Student: The target is a C-type lectin domain-containing protein from Diabrotica: MNCKIVLLWFMCYICSVHLQKQSDSAFVSPILQTNRRGPNWLTHKGKTYYINNVFRTNFYRSLQFCRQQGMHLLSLKNQEESDLIKNHIETNAGFKHRGYFTSGVNLVGDDQWIWLSTGLDMTYTNWYPGEPSGKSSSNVTENCMEIREWGGFTWNDLNCQLEAYFICESARECQRV

The starting minibinder is: MKTYQELFKEKMKSFEKFVIEFAKTDDEGAKRMFEKIREYMSLKVKSEEEYEKLLNEFNGFFLKFLEALQ

The two are predicted to dock like this:
Amino acid sequence: MNCKIVLLWFMCYICSVHLQKQSDSAFVSPILQTNRRGPNWLTHKGKTYYINNVFRTNFYRSLQFCRQQGMHLLSLKNQEESDLIKNHIETNAGFKHRGYFTSGVNLVGDDQWIWLSTGLDMTYTNWYPGEPSGKSSSNVTENCMEIREWGGFTWNDLNCQLEAYFICESARECQRV
Amino acid sequence: MKTYQELFKEKMKSFEKFVIEFAKTDDEGAKRMFEKIREYMSLKVKSEEEYEKLLNEFNGFFLKFLEALQ
Repeated sequence: MNCKIVLLWFMCYICSVHLQKQSDSAFVSPILQTNRRGPNWLTHKGKTYYINNVFRTNFYRSLQFCRQQGMHLLSLKNQEESDLIKNHIETNAGFKHRGYFTSGVNLVGDDQWIWLSTGLDMTYTNWYPGEPSGKSSSNVTENCMEIREWGGFTWNDLNCQLEAYFICESARECQRV
Repeated sequence: MKTYQELFKEKMKSFEKFVIEFAKTDDEGAKRMFEKIREYMSLKVKSEEEYEKLLNEFNGFFLKFLEALQ
């Protein structure tokens, strides 16, 4: 008996069942793509952002909301992406004077910031001068990150339980024809 | 320059738009949220302090609505 062929069948079956489960969930999830219009939505180079200016919530609920929409809490890759989102926010009055959670967290060690949504270290940064303030030994509980529109789209660390707005980005999914 | 009354009404309209966009499958929760939105739209808002207080109160109701969606 060819054990290699049997193993390939099991792996294909498991992958097929897993894809079928994801497909069943996904057939429910693309529910809002036809309604993705207006200033809360930004599309650039096939990537979609949801910029929440409606309700404030903590980091964990922001993360949960984005994932339930088939999206991820934002991970800023570079200055070009930051400027794209900044310009959109600055041209829409209802988005000014707000802080926005991203997936940026300092949960792995001293001053080691990662994008939780990707698991990658931050390479691009745009901290407000003097941030992150994790050097203060008193009440060091600021393990999350918000982008502050009023600070020129610079970053501030804050407690993950504080409430702010947030930005979701589309997940990269396998495209089907 | 917009008054706090105008800003608050615009904020309530933003919540309404959200409910329409995201809560299509929950008619009872959405109905209650629309009623709550209309109630808050009728309130007088004269200052930044009142704006923030009322917005925090409404946000609390809204987060409970979101839990039913999630």

How does it sit?

Tutor: Binder helices 1 and 3 cover a greasy target patch around Val54, Phe55 and Phe65, with polar contacts at the edges. Every structure and outcome here is a computed prediction, not a measurement.

Student: Starting from that lead, binder Phe62 and Leu63 rest on target Phe55, and Glu52 grazes Arg56. Is a mutant with Glu52 to Asp, Phe62 to Tyr and Leu63 to Tyr a poorer binder?

Tutor: Yes, much poorer by prediction, with no reliable pose. Two tyrosines may crowd Phe55, though no single mutation can be blamed.

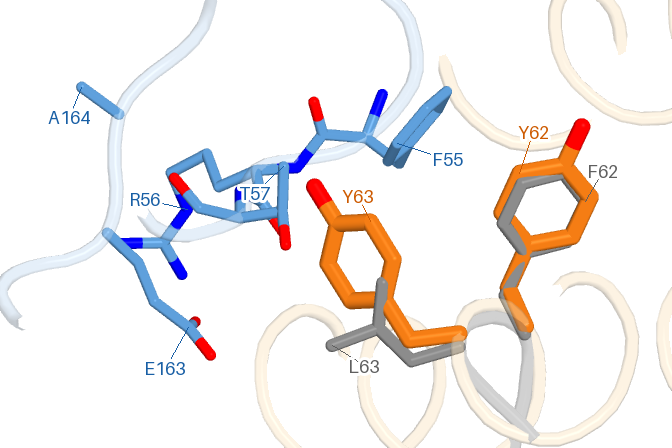
Leu63 to Tyr and Phe62 to Tyr overlaid near target Phe55, with old side chains gray, new ones orange and target residues blue. Dashes in these pictures mark polar contacts in a single prediction; the description keeps to bonds found in a majority of the models.

Student: Binder Glu21 hydrogen-bonds and packs with target Trp41, Leu55 brushes Tyr165, and Phe62 meets Phe55. Would Glu21 to Thr, Leu55 to Met and Phe62 to Trp be an upgrade?

Tutor: No, a large predicted downgrade, leaving the placement uncertain. Threonine may be too short for Trp41, or tryptophan too bulky beside Phe55.

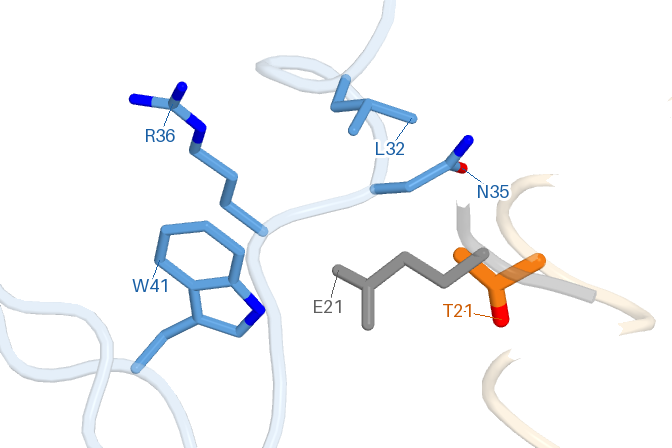
Glu21 to Thr overlaid near target Asn35 and Trp41.

Student: Binder Phe22 nestles against target Trp41, Tyr50, Phe65 and Gln69. If we introduce Phe22 to Arg, Leu55 to Val and Leu63 to Phe, the latter two by Tyr165 and Phe55, should we expect improvement?

Tutor: No, expect a decline. No trustworthy pose emerges, perhaps because arginine brings charge into an aromatic pocket.

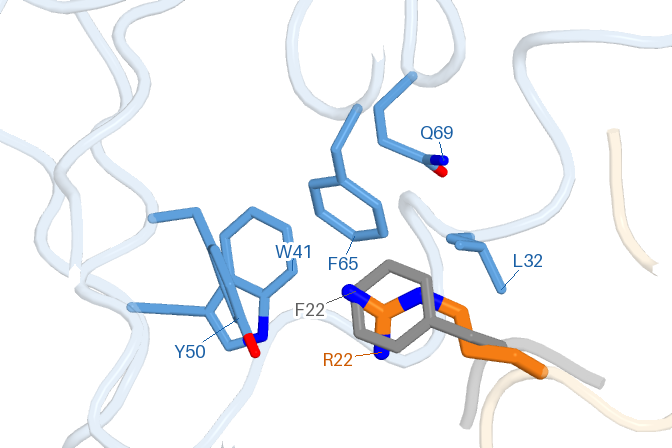
Phe22 to Arg overlaid among target Trp41, Tyr50 and Phe65.

Student: Binder Lys11 hydrogen-bonds to target Tyr165 and the Asn53 and Val54 backbone, despite positive Arg98 nearby. Is Lys11 to Met, with Glu21 to Ser beside Trp41, stronger or weaker?

Tutor: Far weaker in the model, without a settled pose. Methionine removes the like charge but cannot make lysine's hydrogen bonds, and serine may fall short of Trp41.

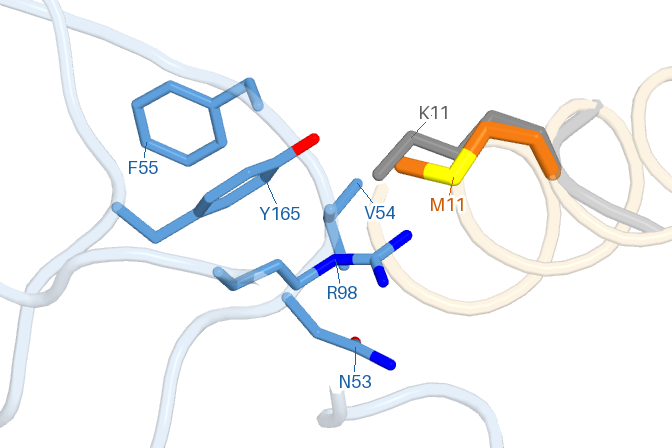
Lys11 to Met overlaid near target Asn53, Val54 and Arg98.

Student: Binder Phe18 touches target Val54, Phe55 and Phe65. How does Phe18 to Leu fare, with Phe62 to Met over Phe55?

Tutor: It is predicted to fare much worse, and its position is unclear. Both remain hydrophobic, so ring shape may matter here.

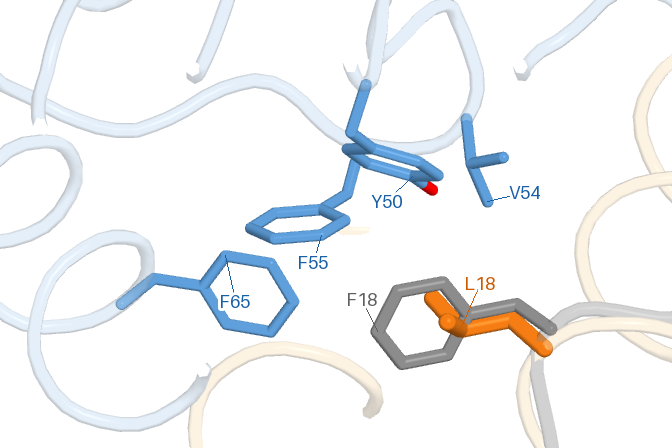
Phe18 to Leu overlaid near target Val54, Phe55 and Phe65.

Student: Binder Asn56 hydrogen-bonds to target Arg56, Phe62 covers Phe55, and Glu67 forms a salt bridge with Arg61. Would Asn56 to Met, Phe62 to Leu and Glu67 to Leu be preferred?

Tutor: No, the current lead is expected to bind better. The mutant has no dependable pose, possibly because both arginines lose polar partners and Phe55 loses a neighboring ring.

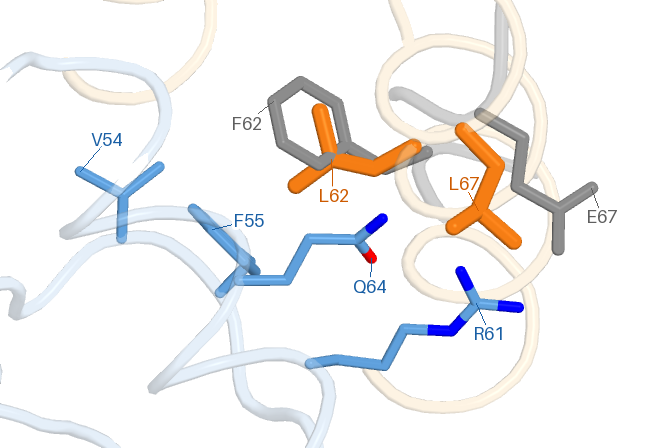
Glu67 to Leu and Phe62 to Leu overlaid near target Arg61 and Phe55.

Student: Binder Phe15 lies on target Val54 and Phe55, Leu55 skims Tyr165, and Leu69 has no stable contact. Is Phe15 to Tyr, Leu55 to Val and Leu69 to Met a poorer binder?

Tutor: No, it is predicted to bind better, and all three carry forward as the current lead. Tyr15 keeps the packing and adds a hydrogen bond to the target's Val54 backbone. Binder Val55 and Met69 make no lasting contact, so the hydroxyl is a plausible but unproven cause.

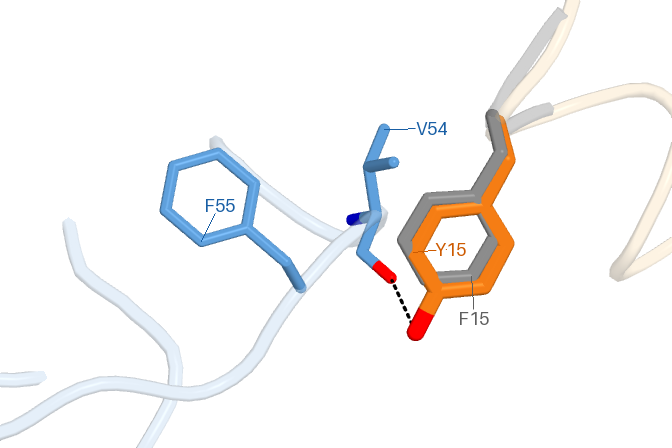
Phe15 to Tyr beside target Val54 and Phe55.

Student: Binder Gln70 hydrogen-bonds and packs with target Gln68. Suppose we swap in Gln70 to Met, plus Phe62 to Ala at Phe55. An upgrade?

Tutor: No, a steep computed downgrade, with no convincing pose. Alanine probably leaves a gap, while methionine gives up a polar contact.

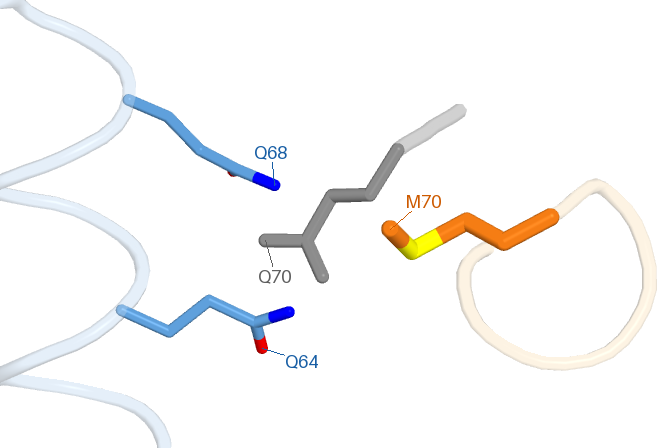
Gln70 to Met overlaid near target Gln64 and Gln68.

Student: Binder Lys17 grazes target Arg37 and Asn40, while Phe22 now contacts Tyr50, Phe65 and Gln69. Should we expect improvement from Lys17 to Glu and Phe22 to Ala?

Tutor: No, expect a sharp decline. The binder shifts, neither new residue holds a contact, and its Glu21 leaves target Trp41. The missing ring may have anchored that end.

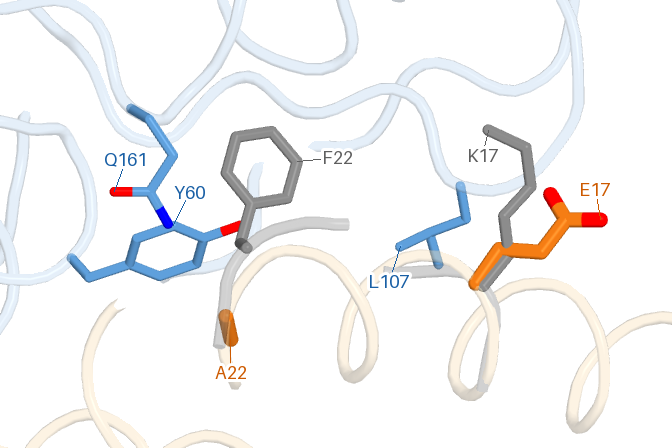
Phe22 to Ala and Lys17 to Glu, with the old binder overlaid on the new pose near target Tyr60, Leu107 and Gln161.

Student: Binder Phe18, Phe22 and Phe62 together cover target Tyr50, Val54, Phe55 and Phe65. Is Phe18 to Val, Phe22 to Ile and Phe62 to Leu stronger or weaker?

Tutor: Much weaker, the prediction says, and it cannot be placed reliably. Smaller branched side chains probably cannot replace three flat rings.

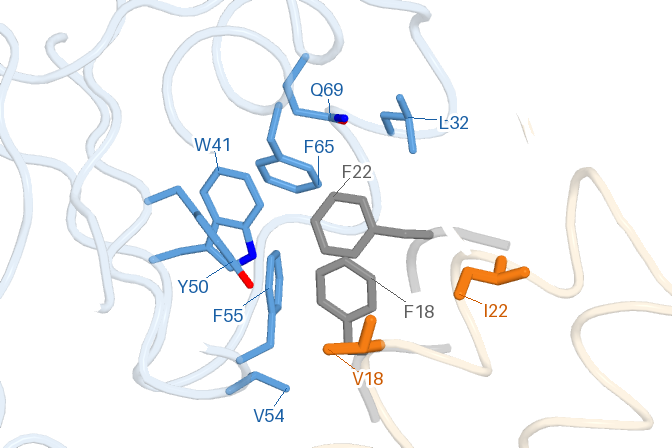
Phe18 to Val and Phe22 to Ile overlaid near target Tyr50, Phe55 and Phe65.

Student: Binder Asn59 touches target Phe55 and hydrogen-bonds to the Arg56 backbone. How does Asn59 to Asp fare, with Glu21 to Gln at Trp41?

Tutor: Far worse in the model. Asp59 gains a salt bridge with target Arg56, and Gln21 still leans on Trp41 but hydrogen-bonds to the Asn35 backbone instead. Binder Tyr15 loses its Val54 hydrogen bond and Phe55 packing, which may outweigh the new charge pair.

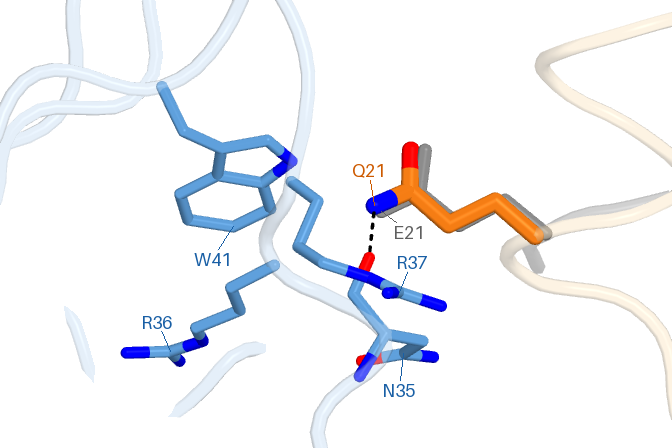
Glu21 to Gln near target Asn35 and Trp41.

Student: Binder Glu21 holds target Trp41, Phe22 meets Tyr50 and Phe65, and Gln70 holds Gln68. Would Glu21 to Ile, Phe22 to Ile and Gln70 to Leu be preferred?

Tutor: No, predicted binding favors the current lead. Ile21 moves to target Asn35, Ile22 to Ile31, and Leu70 touches Ile31 and Gln68. These contacts seem not to repay leaving the aromatic pocket and losing hydrogen bonds, including binder Tyr15's.

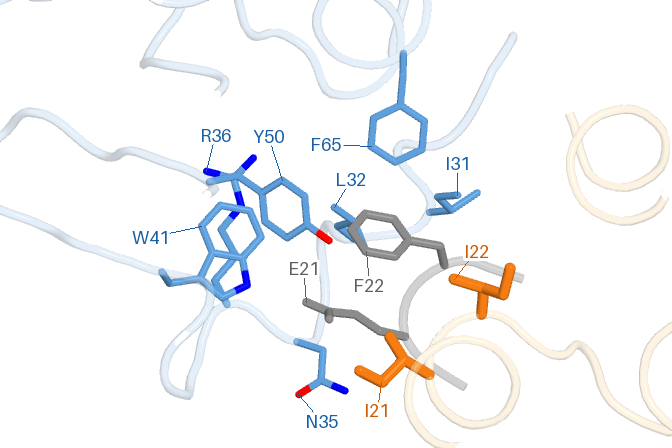
Phe22 to Ile and Glu21 to Ile near target Ile31, Asn35 and Trp41.

Student: Binder Ser14 brushes target Val54, and Asn59 sits against Phe55 and Arg56. Is Ser14 to Ala with Asn59 to Gln a poorer binder?

Tutor: Yes, far poorer as modelled, with no clear pose. With aspartate also in a losing mutant, position 59 may need both asparagine's length and its amide.

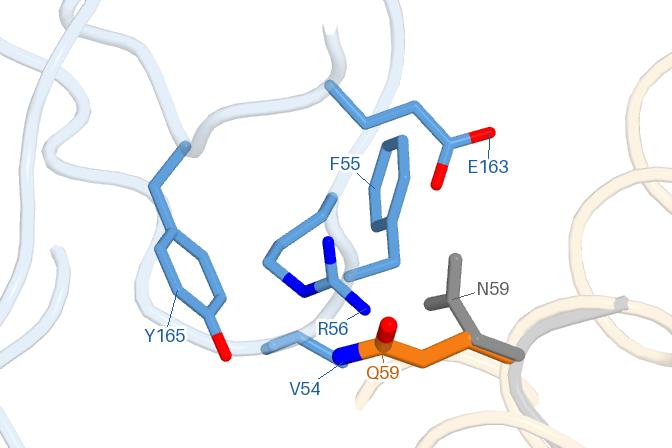
Asn59 to Gln overlaid near target Phe55 and Arg56.

Student: Binder Leu66 rests on target Phe55, and Glu67 pairs with Arg61. Would Leu66 to Gln and Glu67 to Gln be an upgrade?

Tutor: No, a major predicted downgrade, and the pose is doubtful. Likely costs are a polar group against Phe55 and the missing charge opposite Arg61.

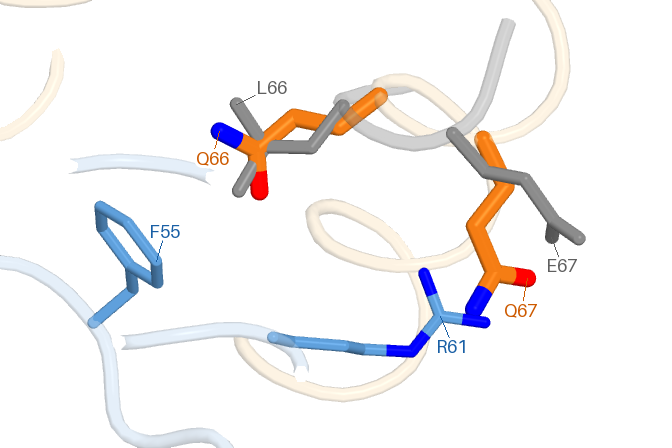
Leu66 to Gln and Glu67 to Gln overlaid near target Phe55 and Arg61.

Student: Binder Tyr4, in helix 1, and Ala23, in the following loop, make no regular target contact. Should we expect improvement from Tyr4 to Met and Ala23 to Phe?

Tutor: Yes, a large improvement is expected, and both are kept. Phe23 packs against target Ala26 and Phe27, while Met4 stays uninvolved. Binder Phe18 gains Tyr50, and the backbones of Glu21 and Phe22 hydrogen-bond to target Gln33 and Val28, though Gln70 loses its Gln68 packing. The new ring may secure this target loop, but it is not tested alone.

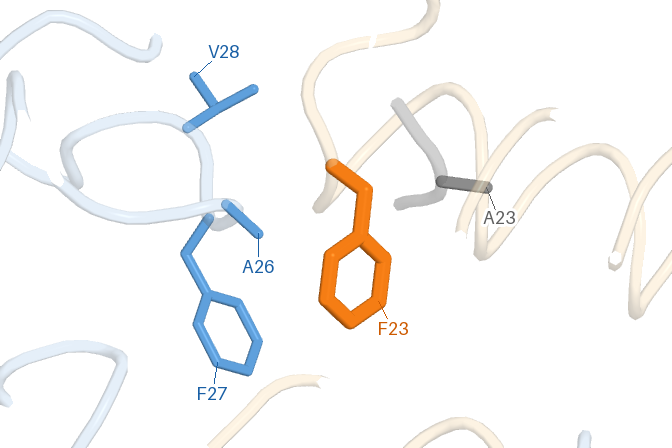
Ala23 to Phe beside target Ala26, Phe27 and Val28.

Student: Which design is best overall?

Tutor: That one, predicted to bind far better than the start, with a confident interface. It carries Met4, Tyr15, Phe23, Val55 and Met69: MKTMQELFKEKMKSYEKFVIEFFKTDDEGAKRMFEKIREYMSLKVKSEEEYEKLVNEFNGFFLKFLEAMQ

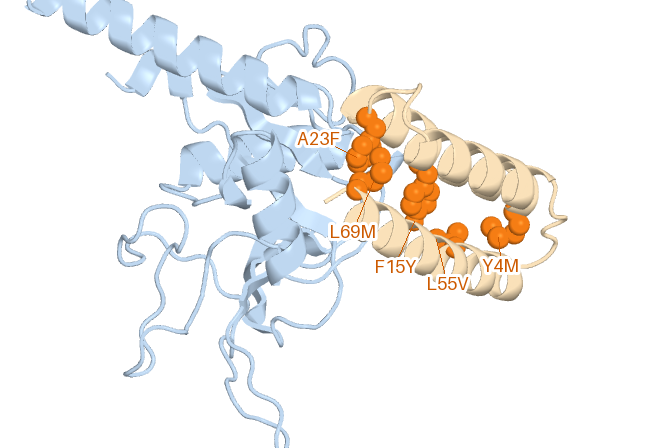
The final complex, with the target pale blue, the binder pale orange and changed side chains as orange spheres.

Student: What does this target want?

Tutor: The predictions favor binder rings at 18, 22 and 62 and leucines at 63 and 66, covering the target's patch from Phe55 to Trp41. They favor tyrosine at 15, reaching the Val54 backbone, and phenylalanine at 23, against Ala26 and Phe27.

Around that core, they favor keeping binder Lys11 and Asn59 for backbone hydrogen bonds, Glu21 for target Trp41, Glu67 for Arg61 and Gln70 for Gln68. They disfavor shrinking the core rings, putting polar groups in their place, crowding Phe55 or making the polar rim greasy. Since the mutations come in groups, each preference remains an inference.